The target is a lysozyme inhibitor LprI-like N-terminal domain-containing protein from the Burkholderia cepacia complex, and the sequence used may be one domain of it. The binder is a nanobody of 116 residues. No binding was measured: the structures and the effects reported here are both the output of a structure prediction model.

Target sequence: MQDAACEHALFDLNRYYQKLRRKMPAHSAATLVRAQRAWVAFRDATAPLVGEDGRVDLIGARIATMKRLSETAGNK

Starting nanobody: QVQLVESGGGLVQPGGRLRLSCAASGFTSSPGMRQWYRQSPGTERELVAAISKSGSRTDYGDSVKGRFTISRDNAKTTVYLEMNSLKPEDTATYYCSAIEGFETYWGRGTQVTVSS

Co-folded model of the target and the binder:
Amino acid sequence: MQDAACEHALFDLNRYYQKLRRKMPAHSAATLVRAQRAWVAFRDATAPLVGEDGRVDLIGARIATMKRLSETAGNK
Amino acid sequence: QVQLVESGGGLVQPGGRLRLSCAASGFTSSPGMRQWYRQSPGTERELVAAISKSGSRTDYGDSVKGRFTISRDNAKTTVYLEMNSLKPEDTATYYCSAIEGFETYWGRGTQVTVSS
Repeated sequence: MQDAACEHALFDLNRYYQKLRRKMPAHSAATLVRAQRAWVAFRDATAPLVGEDGRVDLIGARIATMKRLSETAGNK
Repeated sequence: QVQLVESGGGLVQPGGRLRLSCAASGFTSSPGMRQWYRQSPGTERELVAAISKSGSRTDYGDSVKGRFTISRDNAKTTVYLEMNSLKPEDTATYYCSAIEGFETYWGRGTQVTVSS
């Protein structure tokens, strides 16, 4: 059940991330790739502190960041 | 070494059917999200379908919704695209992808041509 919630959140995050990456100019897209790799490292390091419910919350927070970046990508 | 190999493409008449397959190798376990994209000359690569690791979530491009079905067999590390009611507009190179973490791996593509 927690695995399903995490899987669905990761599906959504991946979809937002890929859409944003494809819209960005190459330089910005490369920066986004590096940022996402850093976020994965952050998530993995944080996992012992938050438990399973907290992992879903971390993904949700990252989705919110992607949405904010998508809102501003067209103005840069 | 990660490899993705598409198969099942070809020439088909309008209204026809095709089933694409994409086998993945070199992953330590079945990769997470799997996707199909397509690209016609002079256009950007576009999403056709996506499926979550367990298969519980799917997403489709608007132009193929209701006609195409994505599925996966995790024991074979393979993703499928069942294409029905094919139209000339579906003519493209179809690429599969696999997402491990947030890293994207691409196949070489398979050509689908829908023509009378």

Residues are numbered sequentially along each chain, not by an antibody scheme. The site lies on helices of the target. Its middle is greasy and aromatic, with Leu10, Phe11, Leu13, Tyr17, Trp39 and Val40. Charged and polar residues surround this patch: Glu7, His8, Asn14, Arg15, Gln18, Arg22, Gln36, Arg37 and Arg43. A binder therefore meets both a surface that can be buried and a rim, mostly basic, that can be paired. Each candidate below was compared with the working design, the best binder up to that point.

Candidate 1: T58S

The binder with T58S was predicted to match the working design. Thr58, in CDR2, made only marginal contact with target Phe11, and Ser58 did the same. The backbone hydrogen bond from the binder's Lys53 to Glu7 was lost, without visible cost to the prediction. The replacement removed one methyl group at the edge of the interface, which probably explains the small effect. Thr58 was kept.

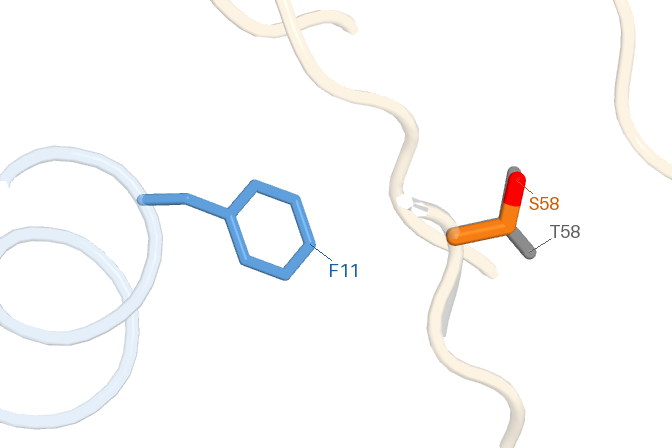
T58S beside target Phe11, with the old side chain in gray, the new one in orange and the target in blue. The close-ups each come from a single predicted structure, whose polar contacts are dashed; the description keeps to bonds found in a majority of the models.

Candidate 2: F102N

It is F102N whose consequences are reported here: predicted binding worsened. Phe102, in CDR3, packed against Leu10, Leu13, Asn14, Tyr17, Gln36, Trp39 and Val40 of the target. Asn102 kept only Val40. A small polar side chain probably could not fill a greasy pocket that had held an aromatic ring. Phe102 stayed.

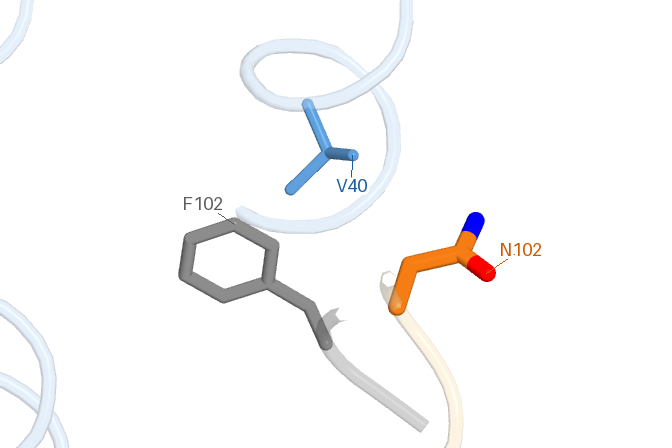
F102N near target Val40, with the old binder laid onto the new pose.

Candidate 3: M33S

For the M33S variant, binding was expected to be weaker than the working design's. Met33, in CDR1, packed on the target's Phe11, Asn14 and Arg15, whereas Ser33 only grazed Phe11. Ile99 of the binder gained packing on Asn14, but Phe102 lost its contact with Tyr17. Serine was probably too short to replace the buried surface. Met33 was retained.

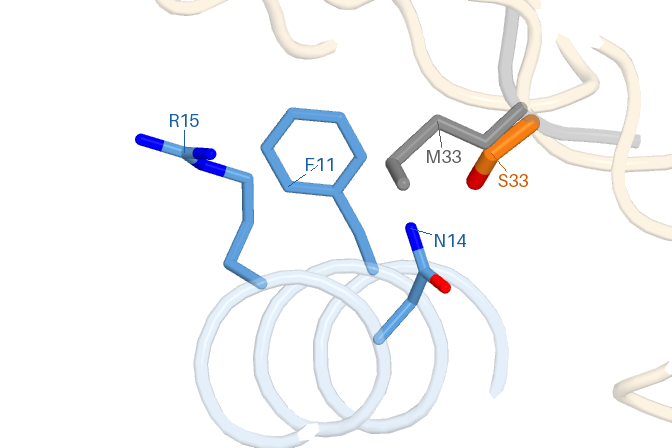
M33S facing target Phe11, Asn14 and Arg15.

Candidate 4: M33D, I51F and R57T

Predicted effect on affinity of M33D, I51F and R57T together: strongly detrimental. Met33 had its packing on the target, and Ile51, in CDR2, touched Phe11 lightly. Arg57, also in CDR2, packed on His8 and Phe11 and formed a salt bridge with Asp12. The model did not place this variant reliably, so its new contacts cannot be read. The loss of arginine's charge and length may have contributed, but the three changes cannot be separated. None was carried forward.

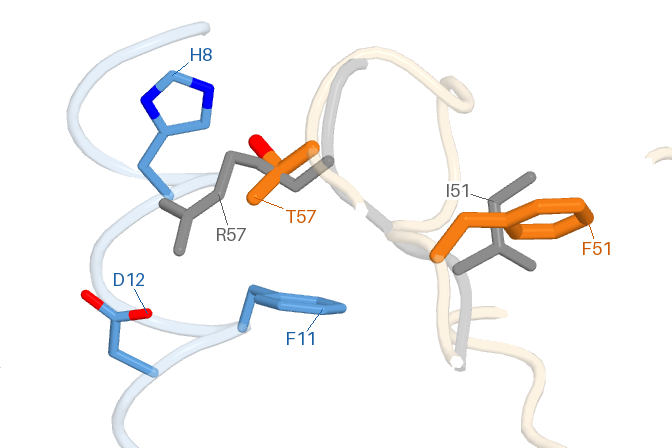
I51F and R57T, with target His8, Phe11 and Asp12.

Candidate 5: A50G

In this model, A50G appeared to leave the binder worse at binding the target. Ala50, in CDR2, packed its small side chain on Phe11. Glycine has no side chain to offer there, which may account for the decline, although the variant's pose was too uncertain to confirm it. Ala50 remained.

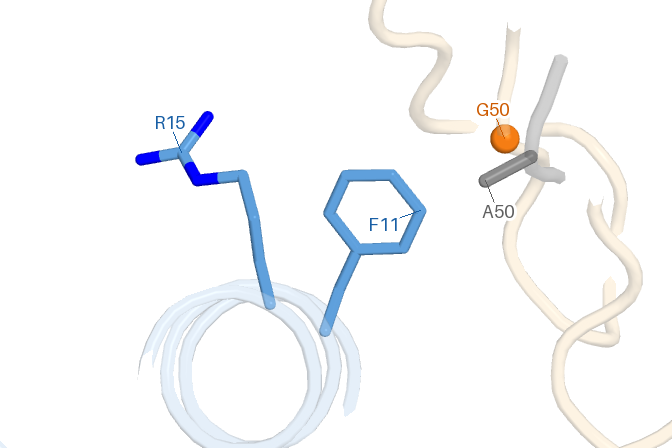
A50G near target Phe11 and Arg15.

Candidate 6: K53N, G55K and R57T

The binder carrying K53N, G55K and R57T was predicted to underperform the working design. All three positions are in CDR2. Lys53 made a backbone hydrogen bond to Glu7, Gly55 lay at the edge of the same residue, and Arg57 supplied packing and the Asp12 salt bridge. Threonine cannot form that salt bridge, a possible part of the loss. With no trustworthy pose for the variant, the blame cannot be divided. All three replacements were dropped.

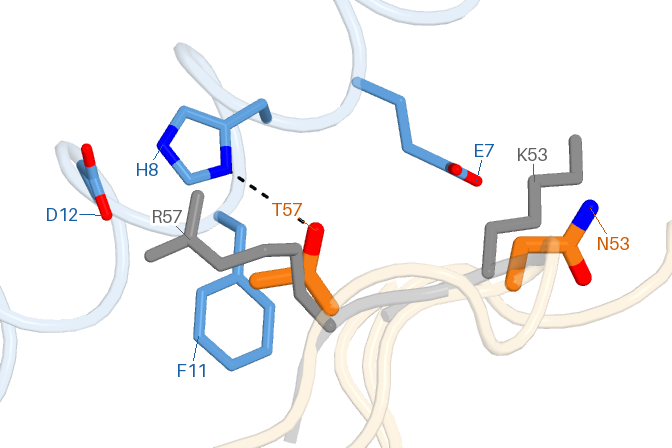
K53N and R57T, with target Glu7, His8, Phe11 and Asp12.

Candidate 7: M33E, R57Y and I99V

It is M33E, R57Y and I99V whose joint consequences are reported here: predicted binding improved. Glu33 still packed on Phe11, and it added a hydrogen bond to Asn14 and a salt bridge with Arg15. Tyr57 gave up the Asp12 salt bridge but packed on Glu7, His8 and Phe11. Val99, in CDR3, stayed peripheral, near Asn14. Elsewhere, the binder's Asp59 gained packing on Arg15, while Leu47 lost its packing there and Ser56 its hydrogen bond to His8. An acidic side chain opposite Arg15 is a plausible source of the gain, but the changes were not tested singly. All three entered the working design.

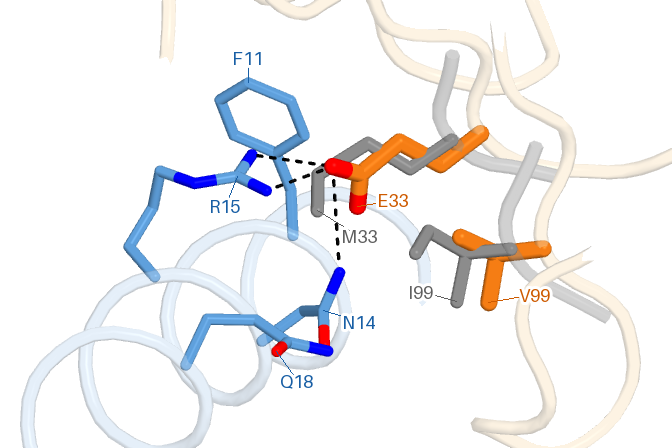
M33E and I99V, with target Phe11, Asn14, Arg15 and Gln18.

Candidate 8: I51L, G101P and E103M

For the variant with I51L, G101P and E103M, binding was expected to be much weaker than the working design's. Leu51 touched Phe11 as lightly as Ile51 had. In CDR3, Pro101 gained packing on Val40, but Met103 lost the salt bridge that Glu103 made with Arg37. Losing a charge pair probably hurt, though the effect of proline on the loop cannot be excluded. The working design was unchanged.

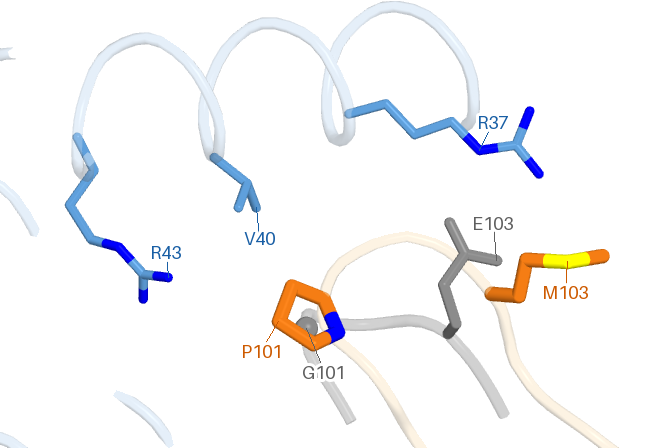
G101P and E103M, with target Arg37, Val40 and Arg43.

Candidate 9: S52G, Y57F and F102I

Predicted effect on affinity of S52G, Y57F and F102I together: detrimental. Ser52, in CDR2, had hydrogen-bonded to Glu7 and packed on Glu7 and Phe11; Gly52 only skimmed both. Phe57 kept every packing contact of Tyr57. Ile102 packed on Gln36 and Arg37 alone, missing most of the pocket that Phe102 had filled. The lost aromatic ring and the lost hydroxyl are both likely contributors. None of the three was adopted.

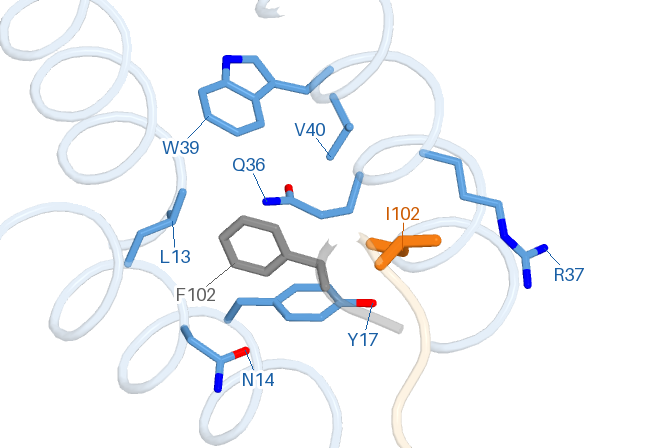
F102I among target Leu13, Asn14, Tyr17, Gln36, Arg37, Trp39 and Val40.

Candidate 10: V99K

In this model, V99K appeared to leave the binder worse at binding the target. Val99 lay lightly against Asn14, and Lys99 lightly against Asn14 and Gln18. These contacts do not explain the decline. One possibility is that another positive charge suits a largely basic rim poorly. Val99 was kept.

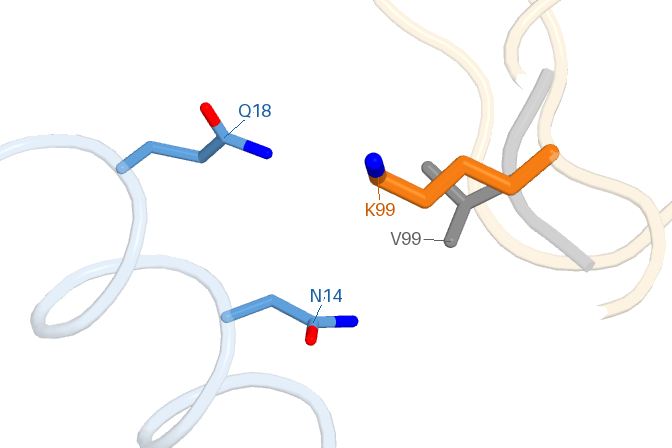
V99K near target Asn14 and Gln18.

Candidate 11: T104N

The binder with T104N was predicted to outbind the working design. Thr104, in CDR3, had only a slight contact with Gln18 by this stage, and Asn104 had much the same. The contacts therefore leave the gain unexplained. As the only change, however, T104N can be credited with it, and Asn104 joined the working design.

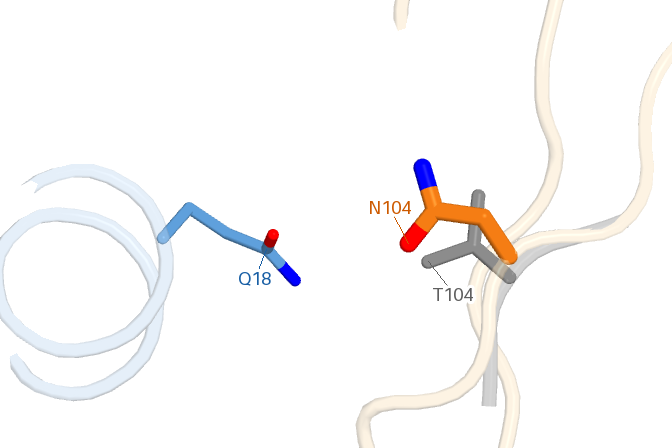
T104N beside target Gln18.

Candidate 12: I51Q, G55N and T58Q

It is I51Q, G55N and T58Q whose joint consequences are reported here: predicted binding worsened. All three CDR2 positions touched the target lightly before and after, residues 51 and 58 at Phe11 and residue 55 at Glu7. The contacts do not show why binding declined. Polar glutamine beside greasy Phe11 may be a poor match. The working design stood.

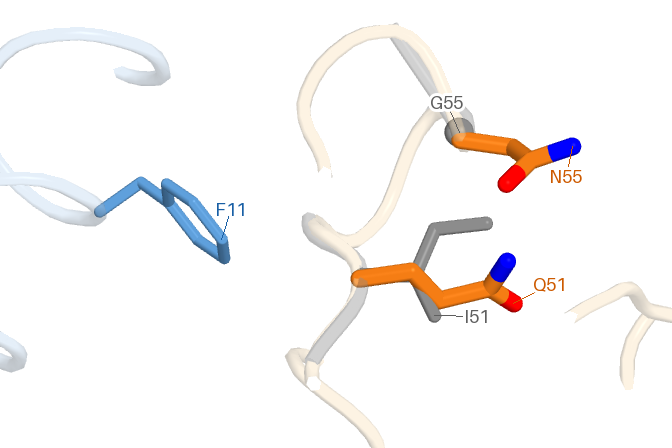
I51Q and G55N near target Phe11.

Candidate 13: A50E, S52L and F102Y

For the variant with A50E, S52L and F102Y, binding was expected to be much weaker than the working design's. Ala50 packed on Phe11, Ser52 bonded to Glu7, and Phe102 filled the greasy pocket. The variant had no dependable pose, so its contacts cannot be compared. Placing bulk and charge where alanine had fitted may have been costly, but no single change can be blamed. All three were rejected.

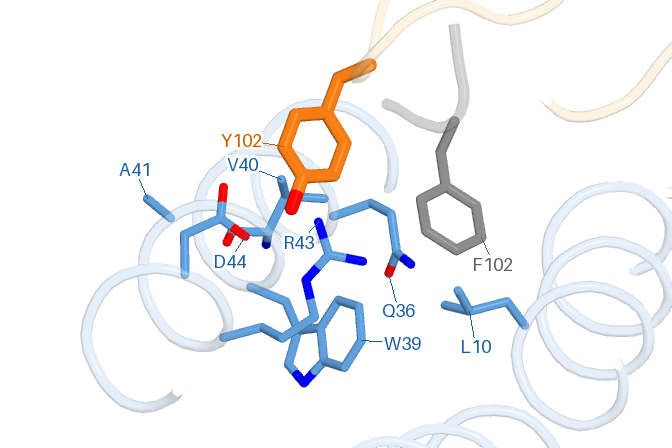
F102Y laid onto the earlier design's pose, with target Leu10, Gln36, Trp39, Val40, Ala41, Arg43 and Asp44.

Candidate 14: K53P, S56A and G101N

Predicted effect on affinity of K53P, S56A and G101N together: beneficial. Pro53 exchanged the backbone hydrogen bond of Lys53 for packing on Glu7. Ala56, in CDR2, gave up a faint contact with Glu7. Asn101 packed on Val40, which Gly101 had only grazed, and hydrogen-bonded to Arg43. The new side chain at 101 probably helped, though its share was not isolated. All three were carried forward.

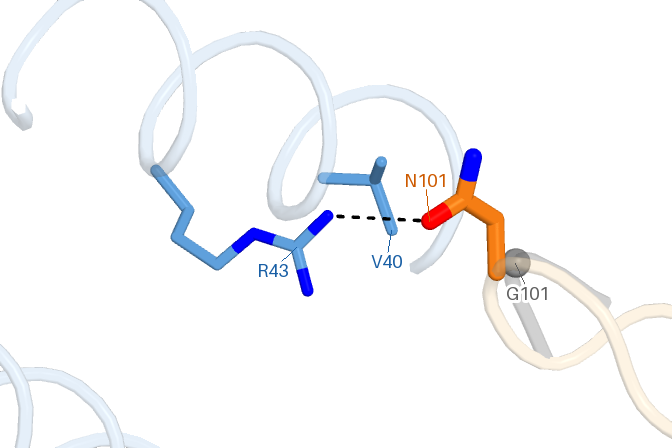
G101N with target Val40 and Arg43.

Candidate 15: Y57F, E100L and N101D

In this model, Y57F, E100L and N101D together appeared to leave the binder no better or worse at binding the target. Phe57 packed on Glu7, His8 and Phe11 just as Tyr57 had. Residue 100, in CDR3, had no steady contact as either glutamate or leucine. Asp101 kept Val40 and formed a salt bridge with Arg43, but sat close to the target's Asp44. Attraction to one residue and repulsion from the other may have offset each other. The working design was retained.

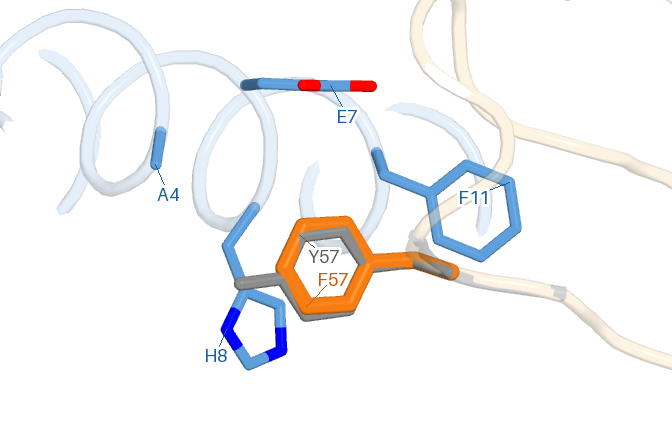
Y57F with target Ala4, Glu7, His8 and Phe11.

Candidate 16: Y57L, N101Y and E103K

The binder carrying Y57L, N101Y and E103K was predicted to underperform the working design. Leu57 lost the packing on Glu7, Tyr101 kept Val40 but not the hydrogen bond to Arg43, and Lys103 lost the salt bridge with Arg37. Lysine there puts like charge near arginine, a probable part of the penalty. None of the replacements was taken up.

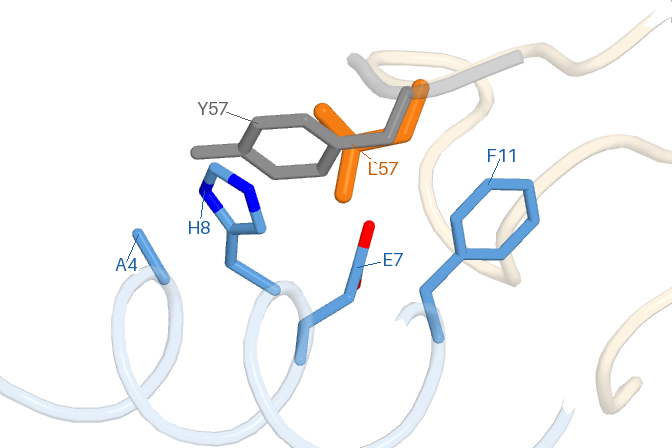
Y57L with target Ala4, Glu7, His8 and Phe11.

Candidate 17: A50Y, I51R and N101E

It is A50Y, I51R and N101E whose joint consequences are reported here: predicted binding worsened greatly. Tyr50 still packed on Phe11, but Arg51 and Glu101 had no steady contact. Glu33 lost all its contacts with Phe11, Asn14 and Arg15. Gains by Ala56 on Ala4, Tyr57 with His8 and the backbone of Phe102 with Gln18 did not compensate. The larger side chains in CDR2 probably shifted the binder. All three were discarded.

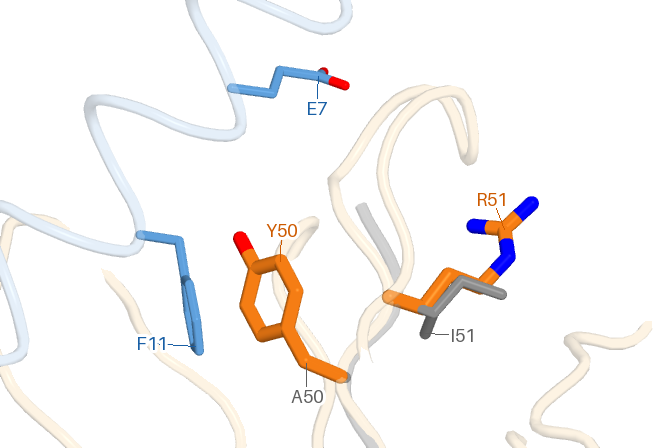
A50Y and I51R near target Glu7 and Phe11, with the old binder laid onto the new pose.

Candidate 18: F102L

For the F102L variant, binding was expected to be much weaker than the working design's. Leu102 packed only on Arg37 and Val40, leaving most of the pocket, and Asn101 lost both its packing on Val40 and its hydrogen bond to Arg43. Leucine is greasy but lacks the flat ring, which suggests that hydrophobicity alone was not enough. Phe102 stayed.

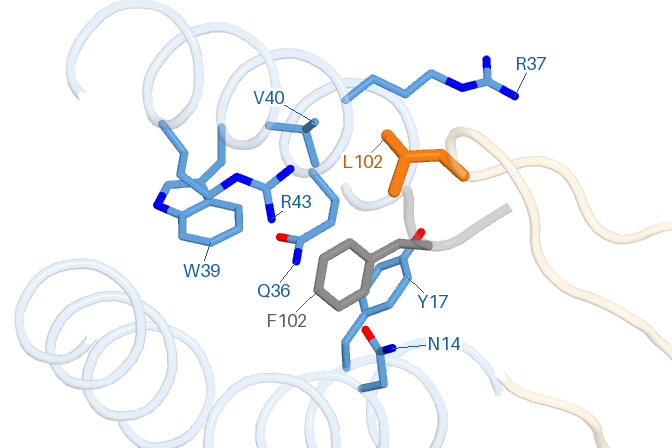
F102L with target Asn14, Tyr17, Gln36, Arg37, Trp39, Val40 and Arg43.

Candidate 19: S54Y, Y57T and E103Y

Predicted effect on affinity of S54Y, Y57T and E103Y together: detrimental. Ser54, in CDR2, bonded to Glu7 through both backbone and side chain; Tyr54 kept the backbone bond and packed on Glu7. Thr57 lost Glu7 but held His8 and Phe11. Tyr103 lost the Arg37 salt bridge, and a new backbone hydrogen bond from Gly55 to Glu7 did not make up the difference. The missing negative charge at 103 is a likely factor. The working design was unchanged.

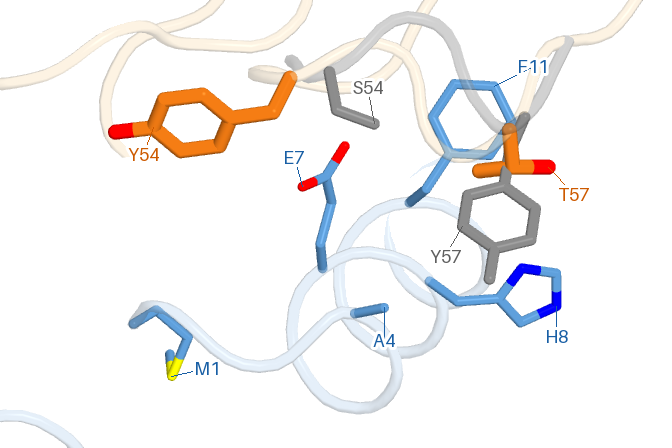
S54Y and Y57T with target Met1, Ala4, Glu7, His8 and Phe11.

The overall best

The best design was the one reached with candidate 14. It carries M33E, K53P, S56A, R57Y, I99V, G101N and T104N, and was predicted to bind far better than the starting nanobody.

Final nanobody: QVQLVESGGGLVQPGGRLRLSCAASGFTSSPGERQWYRQSPGTERELVAAISPSGAYTDYGDSVKGRFTISRDNAKTTVYLEMNSLKPEDTATYYCSAVENFENYWGRGTQVTVSS

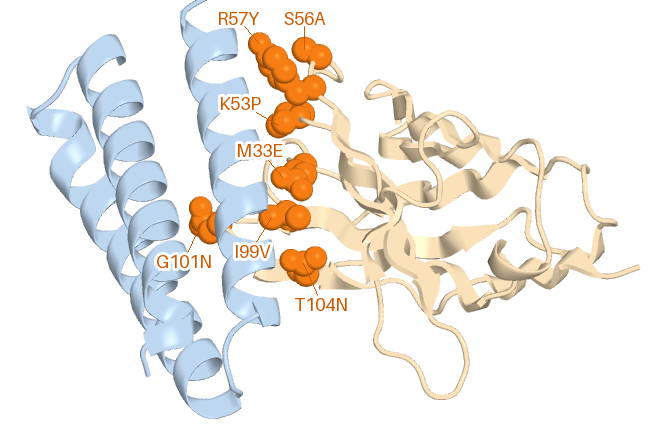
The whole complex, with the target in pale blue, the binder in pale orange and the side chains that differ from the start as orange spheres.

What this target wants from a binder

The predictions favor a phenylalanine at 102, buried among Leu10, Leu13, Tyr17, Trp39 and Val40. Asparagine and leucine each failed there alone; isoleucine and tyrosine failed only in company, so the case against them is weaker.

Around that anchor, they favor acids facing the basic rim. Glu103 paired with Arg37, and every set that replaced it lost. Glu33 paired with Arg15 in a winning set, while serine there was worse alone. Aspartate at 33 failed only within a set, so it remains unsettled. At 101, asparagine reached Val40 and Arg43 and came in with a gain; aspartate appeared in a set that broke even.

In CDR2, a small residue suits position 50: glycine was too little, and larger side chains appeared only in sets that lost heavily. Ser52 and Ser54 served Glu7 well. An aromatic at 57 covered Glu7, His8 and Phe11, with tyrosine and phenylalanine making the same contacts.

What to avoid is a polar or shortened side chain at 102, loss of the negative charge at 103, and lysine at 99. The benefit of Asn104 is predicted but unexplained, and the separate shares of Pro53, Ala56 and Val99 remain unknown.